Substitutions in a nanobody against an acyl carrier protein

The target is an acyl carrier protein from Micromonospora: MSATTWPAPFEAILRRYLAAVSTDEDVPAEPLVDLGLDSLRATALLTELEKEFGVDFGDEVLDPALFSSAGHMWTVVQGLMGDSSSRAPQ

The binder, a nanobody (VHH), starts as: QLQLVESGGGLVQAGGSLRLSCTASGSIFIAGWFRQGPGKEREFVAVIRGSGGRKYYVDSVKGRFTISRDNAKNTLYLQMNSLKSEDTAVYYCAALGFSGGPYTYWGKGTRVTVSS

The two are predicted to dock like this:
Amino acid sequence: MSATTWPAPFEAILRRYLAAVSTDEDVPAEPLVDLGLDSLRATALLTELEKEFGVDFGDEVLDPALFSSAGHMWTVVQGLMGDSSSRAPQ
Amino acid sequence: QLQLVESGGGLVQAGGSLRLSCTASGSIFIAGWFRQGPGKEREFVAVIRGSGGRKYYVDSVKGRFTISRDNAKNTLYLQMNSLKSEDTAVYYCAALGFSGGPYTYWGKGTRVTVSS
């Protein structure tokens, strides 16, 4: 069913920054700004996700679509994890 | 609604330095620089999140360019060192705002020409 949308660690982090989502409801498929995310919370959210999933959003942080829904944000994180099997040469 | 104005562009010799500024009409949080070279598509250069926030650069500018900001002045900076002819472009400031939904605001650009 829908339990495969995103893993529990993603949801736990996300909910800390979505003040308009009750603890007893599913995260709605709405723009994160409509769920209580602001610019300050967005920067903290992205940093926590980077630490938890070992990714770097890079320029994705300037694409408004990143914040268009929880599902889309997870898709971006997931894609970045797919690239993370090795580090770019320095 | 957020207004962004770039300045600091000009003509500079290869190996030289320039500092670009982007003054915003309000607070800047997630903001960055893009550039568009002659006959090319606009490309990402650098992004910063918050005053002590994480910075990210395109590989071609790492070690040469530094993004920074001054929250008291609502100003974003790009310090460009060791400039190359490939850095010739119009440089645009961009900022993400959440008022009325997620939306990216753009400045009109400032031209940088690097001569050999």
């Amino acid at each position: 069913m829908s339990a495969t949308t995103w893993p529990a660690p993603f949801e736990a982090i996300l909910r800390r920054y979505l003040a308009a989502v009750s603890t007893d409801e599913d995260v709605p498929a709405e723009p994160l700004v409509d769920l209580g995310l602001d610019s300050l919370r967005a920067t903290a959210l992205l940093t926590e996700l980077e630490k938890e999933f070992g990714v770097d959003f890079g320029d994705e942080v300037l694409d408004p679509a990143l914040f268009s829904s929880a599902g889309h944000m997870w898709t971006v994180v997931q894609g970045l994890m797919g690239d993370s099997s090795s580090r770019a040469p320095q | 609604q957020l207004q962004l104005v770039e300045s600091g562009g000009g003509l500079v010799q290869a190996g030289g330095s320039l500092r670009l500024s982007c003054t915003a009409s309000g607070s800047i949080f997630i903001a960055g620089w893009f550039r568009q070279g002659p006959g090319k598509e606009r490309e990402f250069v650098a992004v910063i999140r918050g005053s002590g926030g994480r910075k990210y650069y395109v590989d071609s500018v790492k070690g040469r360019f530094t993004i920074s900001r001054d929250n008291a002045k609502n100003t974003l900076y790009l310090q460009m060192n060791s400039l190359k002819s490939e850095d010739t472009a119009v440089y645009y400031c961009a900022a993400l705002g959440f008022s009325g939904g997620p939306y990216t605001y753009w400045g009109k650009g400032t031209r940088v020409t690097v001569s050999s």

The site is mostly helical. It combines the target's hydrophobic Val33, Leu40, Leu46, Val61, Leu62, Pro64 and Phe67 with its polar Ser39 and Thr43 and its acidic Asp38, Glu50, Asp56 and Asp59. Residues are numbered sequentially along each chain, not by an antibody scheme.

Every structure and binding effect here is computed, and none is measured. Each trial makes substitutions in the working design, the best binder so far, and is ranked against it.

1. If Phe29→His + Tyr56→Glu + Leu96→Met were the only changes, would binding remain the same? Binder Phe29 rests on target Ser39 and Leu40, Tyr56 on target Gly58, and Leu96 on target Pro64 and Phe67. Prediction: Yes, about the same, so the starting design stays. His29 keeps only target Ser39, Glu56 sits near the like charge of target Asp56, and Met96 adds target Leu62 and Asp63. Gains and losses may cancel.

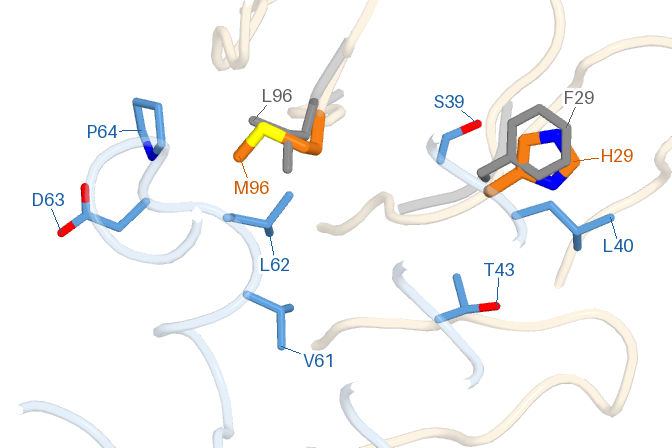
Leu96→Met and Phe29→His near target Ser39, Leu40, Leu62 and Pro64, with old side chains gray, new ones orange and target residues blue. In every panel, a dashed line is a polar contact in that particular model; the text counts only contacts that most of the models share.

2. Could Arg49→Asn + Arg54→Asp + Ala94→Lys give the binder a tighter hold? Both arginines form salt bridges with target Glu50, and Arg54 also pairs with target Asp56. Arg49 lies along target Thr43, Leu46 and Val61, while Ala94 grazes target Leu62. Prediction: No, a far looser hold, and the working design stands. The variant cannot be placed reliably on the target. Replacing positive charges with neutral and negative side chains beside an acidic patch is a plausible cause.

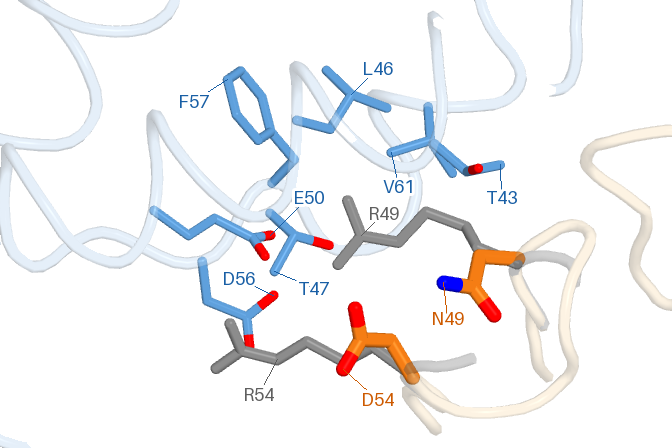
Arg49→Asn and Arg54→Asp, overlaid on the working design's pose near target Glu50 and Asp56.

3. Does Arg49→Glu + Tyr56→Gly + Thr104→Tyr favour binding or disfavour it? Binder Arg49 pairs with target Glu50, and Tyr56 covers target Gly58. Thr104 hydrogen-bonds to the backbone of target Leu62 and touches target Pro64. Prediction: It strongly disfavours binding and is dropped. No dependable bound structure emerges. Glu49 might repel target Glu50, though losing the ring at binder position 56 or the short hydroxyl side chain at 104 could also matter.

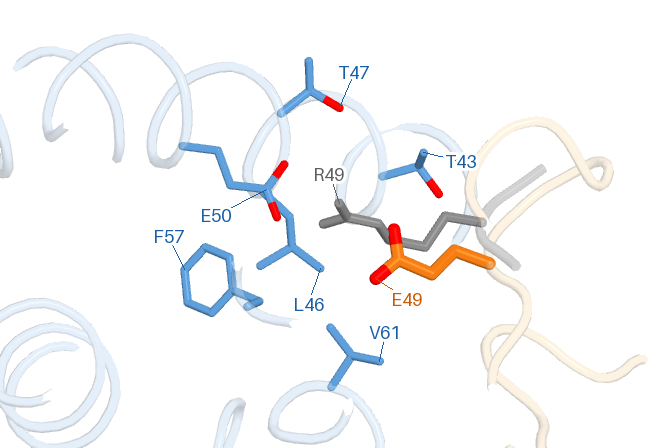
Arg49→Glu beside target Thr43, Leu46, Glu50 and Val61.

4. If Pro102→Val were the only difference, would binding remain the same? The proline sits against target Val33, Pro64 and Phe67. Prediction: No, it would increase, and Val102 enters the working design. Valine meets the same residues, while binder Phe44 and Leu96 gain contact with target Leu62 and binder Thr104 leaves target Pro64. Removing proline's backbone constraint may let the loop settle better while keeping it hydrophobic.

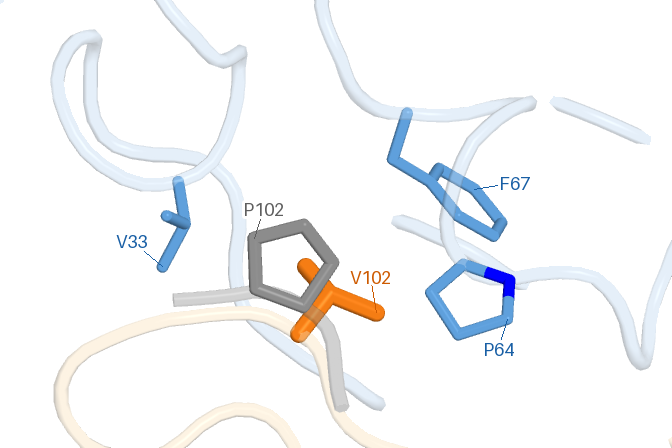
Pro102→Val beside target Val33, Pro64 and Phe67.

5. Could Gly50→Gln + Tyr56→Ser tighten the hold? Binder Gly50 only brushes target Thr43, and Tyr56 lies over target Gly58. Prediction: No, the hold is much looser, and neither is kept. Gln50 finds no stable partner, and Ser56 scarcely reaches target Asp56 and Gly58. Binder Phe29, Ile30 and Phe44 lose target Leu40, Thr43 and Leu62, respectively, suggesting a disturbance that spreads across the interface.

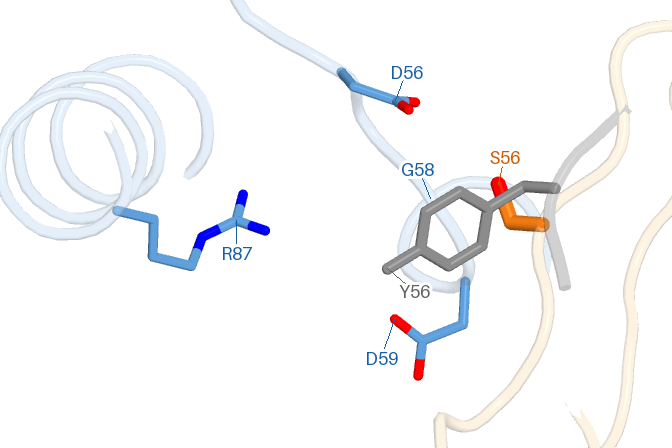
Tyr56→Ser near target Asp56, Gly58 and Asp59.

6. Does Arg49→Met favour binding or disfavour it? The arginine forms a salt bridge with target Glu50 and leans on target Val61. Prediction: It disfavours binding, so Arg49 stays. Methionine contacts target Leu46 and Val61, and binder Tyr56 picks up a hydrogen bond to target Glu50. These apparently do not make up for losing a polar partner for that glutamate at binder position 49.

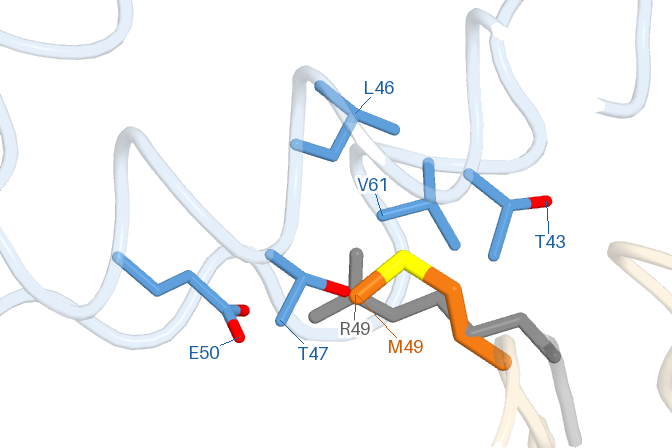
Arg49→Met among target Leu46, Glu50 and Val61.

7. With Val47→Gly + Arg49→Asn + Phe98→Tyr, would binding remain the same? Binder Val47 touches target Val61 and Leu62, Arg49 pairs with target Glu50, and Phe98 nestles among target Asp38, Ser39, Ala42 and Phe67. Prediction: No, it would fall sharply, and the working design is unchanged. The variant's placement is uncertain. Lost hydrophobic contact, a lost salt bridge and an added hydroxyl in a snug space could each contribute.

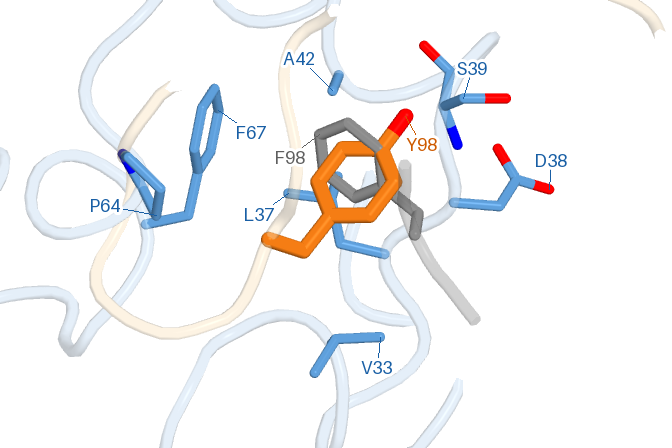
Phe98→Tyr, overlaid on the working design's pose near target Asp38, Ser39, Ala42 and Phe67.

8. Could Arg49→Tyr + Val102→Pro give a tighter hold? Binder Arg49 engages target Glu50 and Val61, and Val102 meets target Val33, Pro64 and Phe67. Prediction: No, a looser hold, so the pair is set aside. Tyr49 keeps both partners, with a hydrogen bond replacing the salt bridge. Pro102 keeps its partners too, but binder Phe44 and Leu96 lose target Leu62. Undoing trial 4 may explain the decline, leaving tyrosine's own effect open.

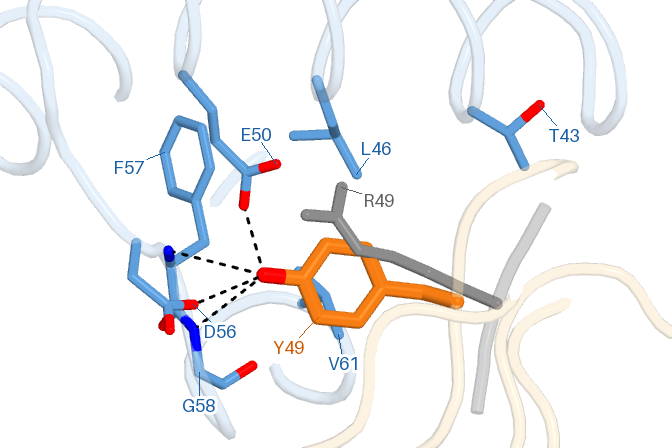
Arg49→Tyr near target Leu46, Glu50 and Val61.

9. Does Phe98→Val favour binding or disfavour it? The ring contacts target Asp38, Ser39, Ala42 and Phe67. Prediction: It disfavours binding, and Phe98 remains. Valine makes only a glancing contact with target Val33, while binder Phe29 loses target Leu40 and binder Ile30 loses target Thr43. Although hydrophobic, valine seems too short to fill the ring's space.

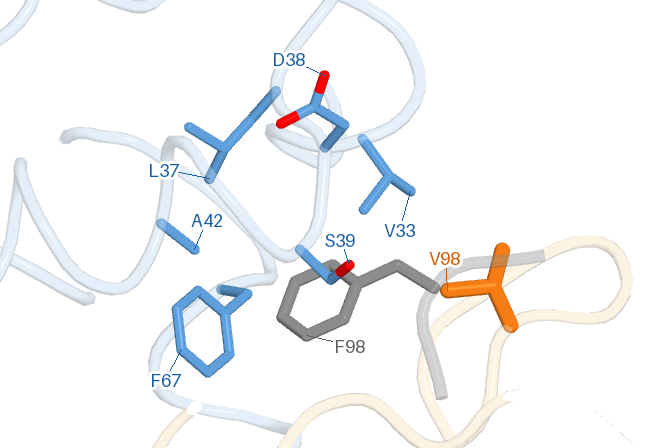
Phe98→Val near target Val33, Asp38, Ser39, Ala42 and Phe67.

10. If Gly32→Tyr + Leu96→Phe + Val102→Met were the only changes, would binding remain the same? Binder Gly32 skims target Leu62, Leu96 fits against target Leu62, Pro64 and Phe67, and Val102 against target Val33, Pro64 and Phe67. Prediction: No, it would decrease greatly, and none is carried forward. There is no trustworthy complex to inspect. All three side chains grow, so crowding against the target's hydrophobic patch is a reasonable guess.

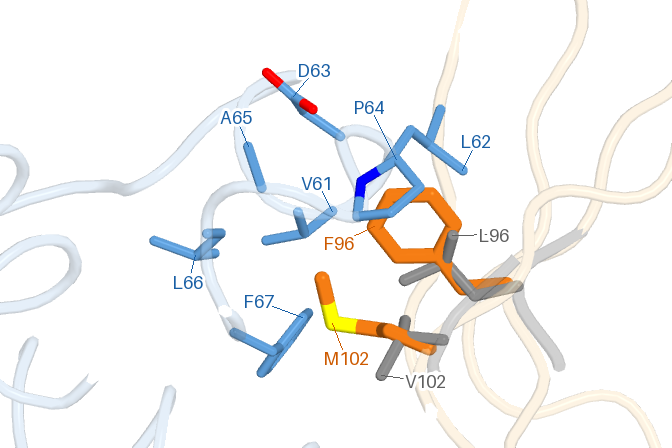
Val102→Met and Leu96→Phe, overlaid on the working design's pose near target Leu62, Pro64 and Phe67.

11. Could Phe29→Asp + Arg49→Tyr tighten the hold? Binder Phe29 lies against target Ser39 and Leu40, while Arg49 pairs with target Glu50 and touches target Val61. Prediction: Yes, a tighter hold, and both join the working design. Asp29 hydrogen-bonds to target Ser39. Tyr49 hydrogen-bonds to target Glu50 and contacts target Leu46 and Val61. A carboxylate suits a serine hydroxyl, which may explain the gain, but neither substitution is tested alone. Unlike in trial 8, binder Val102 is retained.

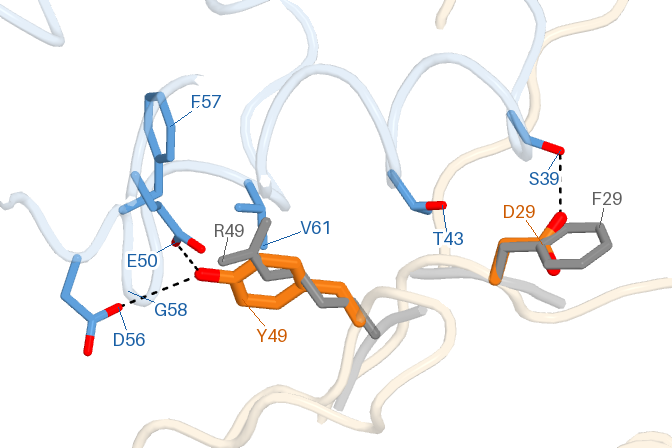
Arg49→Tyr and Phe29→Asp with target Ser39, Glu50 and Val61.

12. Does Tyr49→Arg + Ser51→Pro + Tyr103→Lys favour binding or disfavour it? Binder Tyr49 hydrogen-bonds to target Glu50 and touches target Leu46 and Val61. Ser51 hardly reaches target Thr43, and Tyr103 just grazes target Pro64. Prediction: It favours binding, and all three are carried forward. Arg49 restores the salt bridge, Pro51 meets target Leu40, and binder Phe44 regains target Leu62, while Lys103 stays peripheral. Better charge pairing and added hydrophobic contact may both help, though their shares cannot be separated.

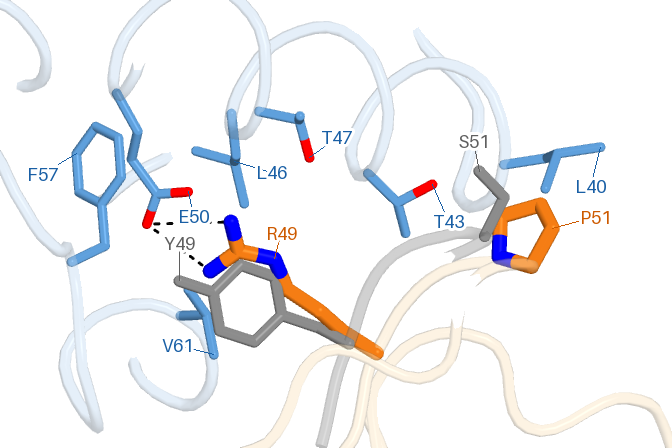
Tyr49→Arg and Ser51→Pro near target Leu40, Thr43, Glu50 and Val61.

13. With Ala31→Trp + Pro51→Lys + Phe98→Ile, would binding remain the same? Binder Ala31 brushes target Leu62, Pro51 rests on target Leu40, and Phe98 contacts target Val33, Asp38, Ser39, Ala42 and Phe67. Prediction: No, it would drop steeply, so the working design stands. No convincing bound arrangement appears. Losing the ring echoes trial 9, but a bulky tryptophan or a charge beside target Leu40 might also hurt.

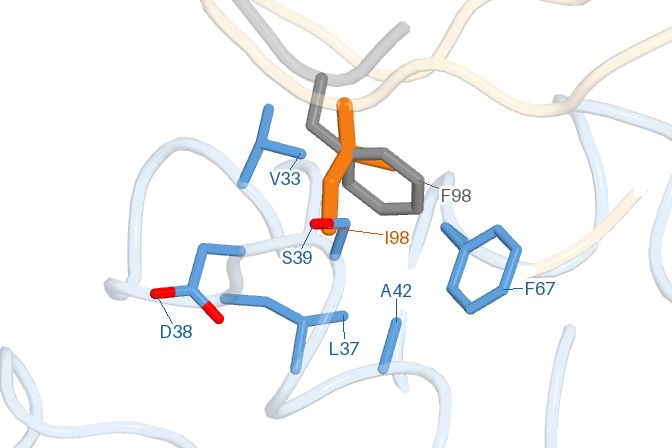
Phe98→Ile near target Val33, Ser39, Ala42 and Phe67.

14. Could Ile30→Thr + Gly50→Gln + Tyr56→Gln give a tighter hold? Binder Ile30 touches target Thr43 and Val61, Gly50 skims target Thr43, and Tyr56 covers target Gly58. Prediction: No, a far looser hold, and none is kept. Thr30 contacts target Val61 and Leu62, Gln50 makes a backbone hydrogen bond with target Thr43, and Gln56 hydrogen-bonds to target Asp56. Binder Phe44 loses target Leu62. Polar groups must shed water to pair, so the new bonds may not repay the lost packing.

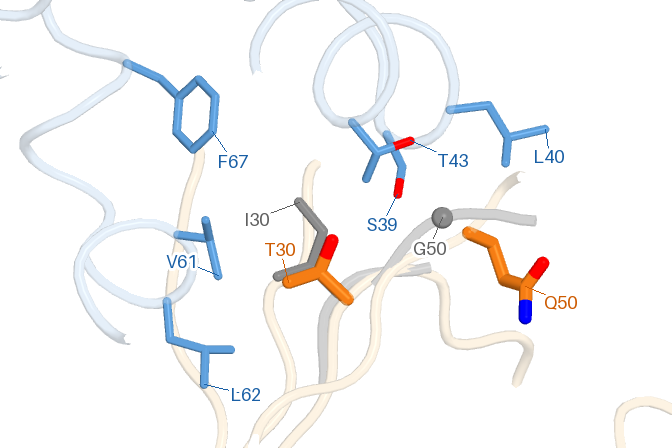
Ile30→Thr and Gly50→Gln near target Thr43, Val61 and Leu62.

15. Does Ile30→Trp favour binding or disfavour it? The isoleucine sits against target Thr43 and Val61. Prediction: It strongly disfavours binding, and Ile30 stays. Tryptophan keeps those partners, adds target Ala42, Leu46 and Phe67, and hydrogen-bonds to target Ser39. However, binder Asp29 loses that serine entirely, and binder Phe44 loses target Leu62. The large ring seems to make its contacts at the expense of the surrounding fit.

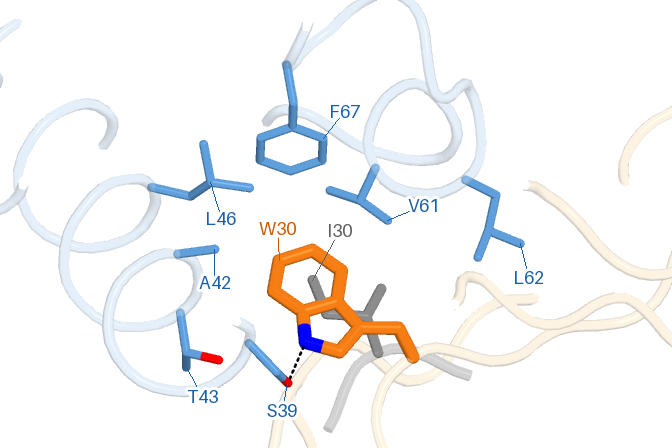
Ile30→Trp among target Ser39, Ala42, Thr43, Leu46, Val61 and Phe67.

16. If Arg49→Lys + Leu96→Val + Thr104→Ser were the only changes, would binding remain the same? Binder Arg49 pairs with target Glu50, Leu96 contacts target Leu62, Pro64 and Phe67, and Thr104 hydrogen-bonds to the backbone of target Leu62. Prediction: No, it would decrease greatly, and the set is dropped. The binder's position is left unresolved. Each substitution preserves chemical class but shrinks the side chain, so reach and shape may matter at one or more of these positions.

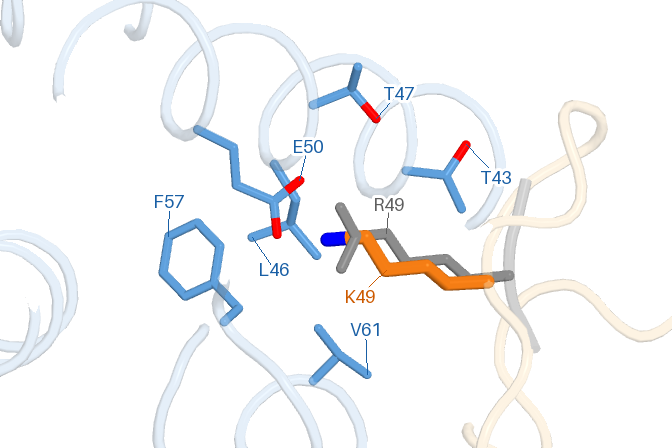
Arg49→Lys, overlaid on the working design's pose near target Glu50 and Val61.

17. Could Val102→Glu tighten the hold? The valine now lies against target Pro64 and Phe67. Prediction: No, a much looser hold, so Val102 is retained. The variant yields no reliable structure with the target. Burying a carboxylate against nonpolar residues is probably costly, especially on an already acidic protein.

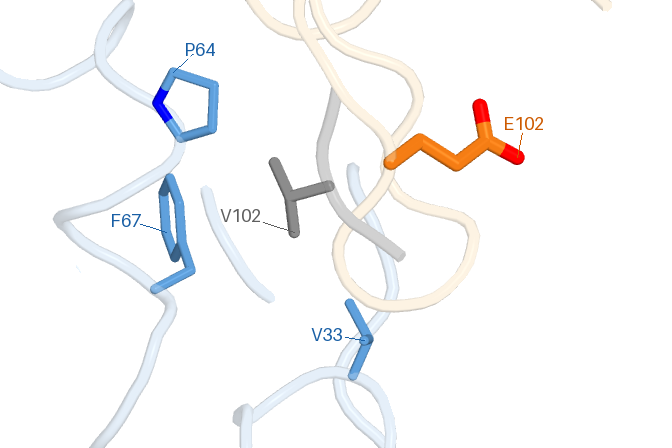
Val102→Glu near target Val33, Pro64 and Phe67.

The best design overall is the variant from trial 12: QLQLVESGGGLVQAGGSLRLSCTASGSIDIAGWFRQGPGKEREFVAVIRGPGGRKYYVDSVKGRFTISRDNAKNTLYLQMNSLKSEDTAVYYCAALGFSGGVKTYWGKGTRVTVSS

It differs from the start by Phe29→Asp + Ser51→Pro + Pro102→Val + Tyr103→Lys. Its predicted binding is far better, and its interface is modelled with confidence.

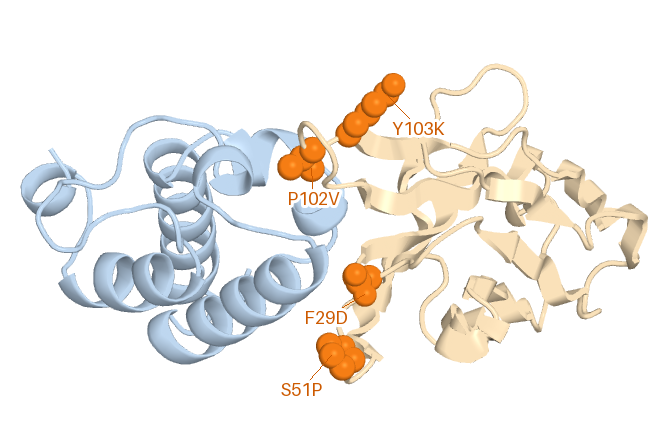
The whole final complex, with the target pale blue, the binder pale orange and side chains that differ from the start as orange spheres.

The predictions favour a binder that covers target Val61, Leu62, Pro64 and Phe67 with well-fitted hydrophobic side chains. Single substitutions support isoleucine over tryptophan at binder position 30, phenylalanine over valine at 98, and valine over proline or glutamate at 102. Binder Phe34, Phe44, Val47 and Leu96 complete that surface, while Pro51 meets target Leu40 and Tyr56 covers target Gly58.

Around this core, the predictions favour matched polar partners. Binder Arg49 and Arg54 face the acidic patch of target Glu50 and Asp56, although a hydrogen-bonding tyrosine also appears workable at 49. Binder Asp29 bonds to target Ser39, and Thr104 to the backbone of target Leu62, but neither contribution is isolated.

The changes to avoid, on these predictions, are a negative charge at binder position 102, much greater bulk at 30, loss of the ring at 98 and loss of a polar partner for target Glu50 at 49. Combinations that put acids at binder positions 49 or 54, or replace Gly50 and Tyr56 together, also fare poorly. Extra contacts seem to help only when the surrounding fit survives.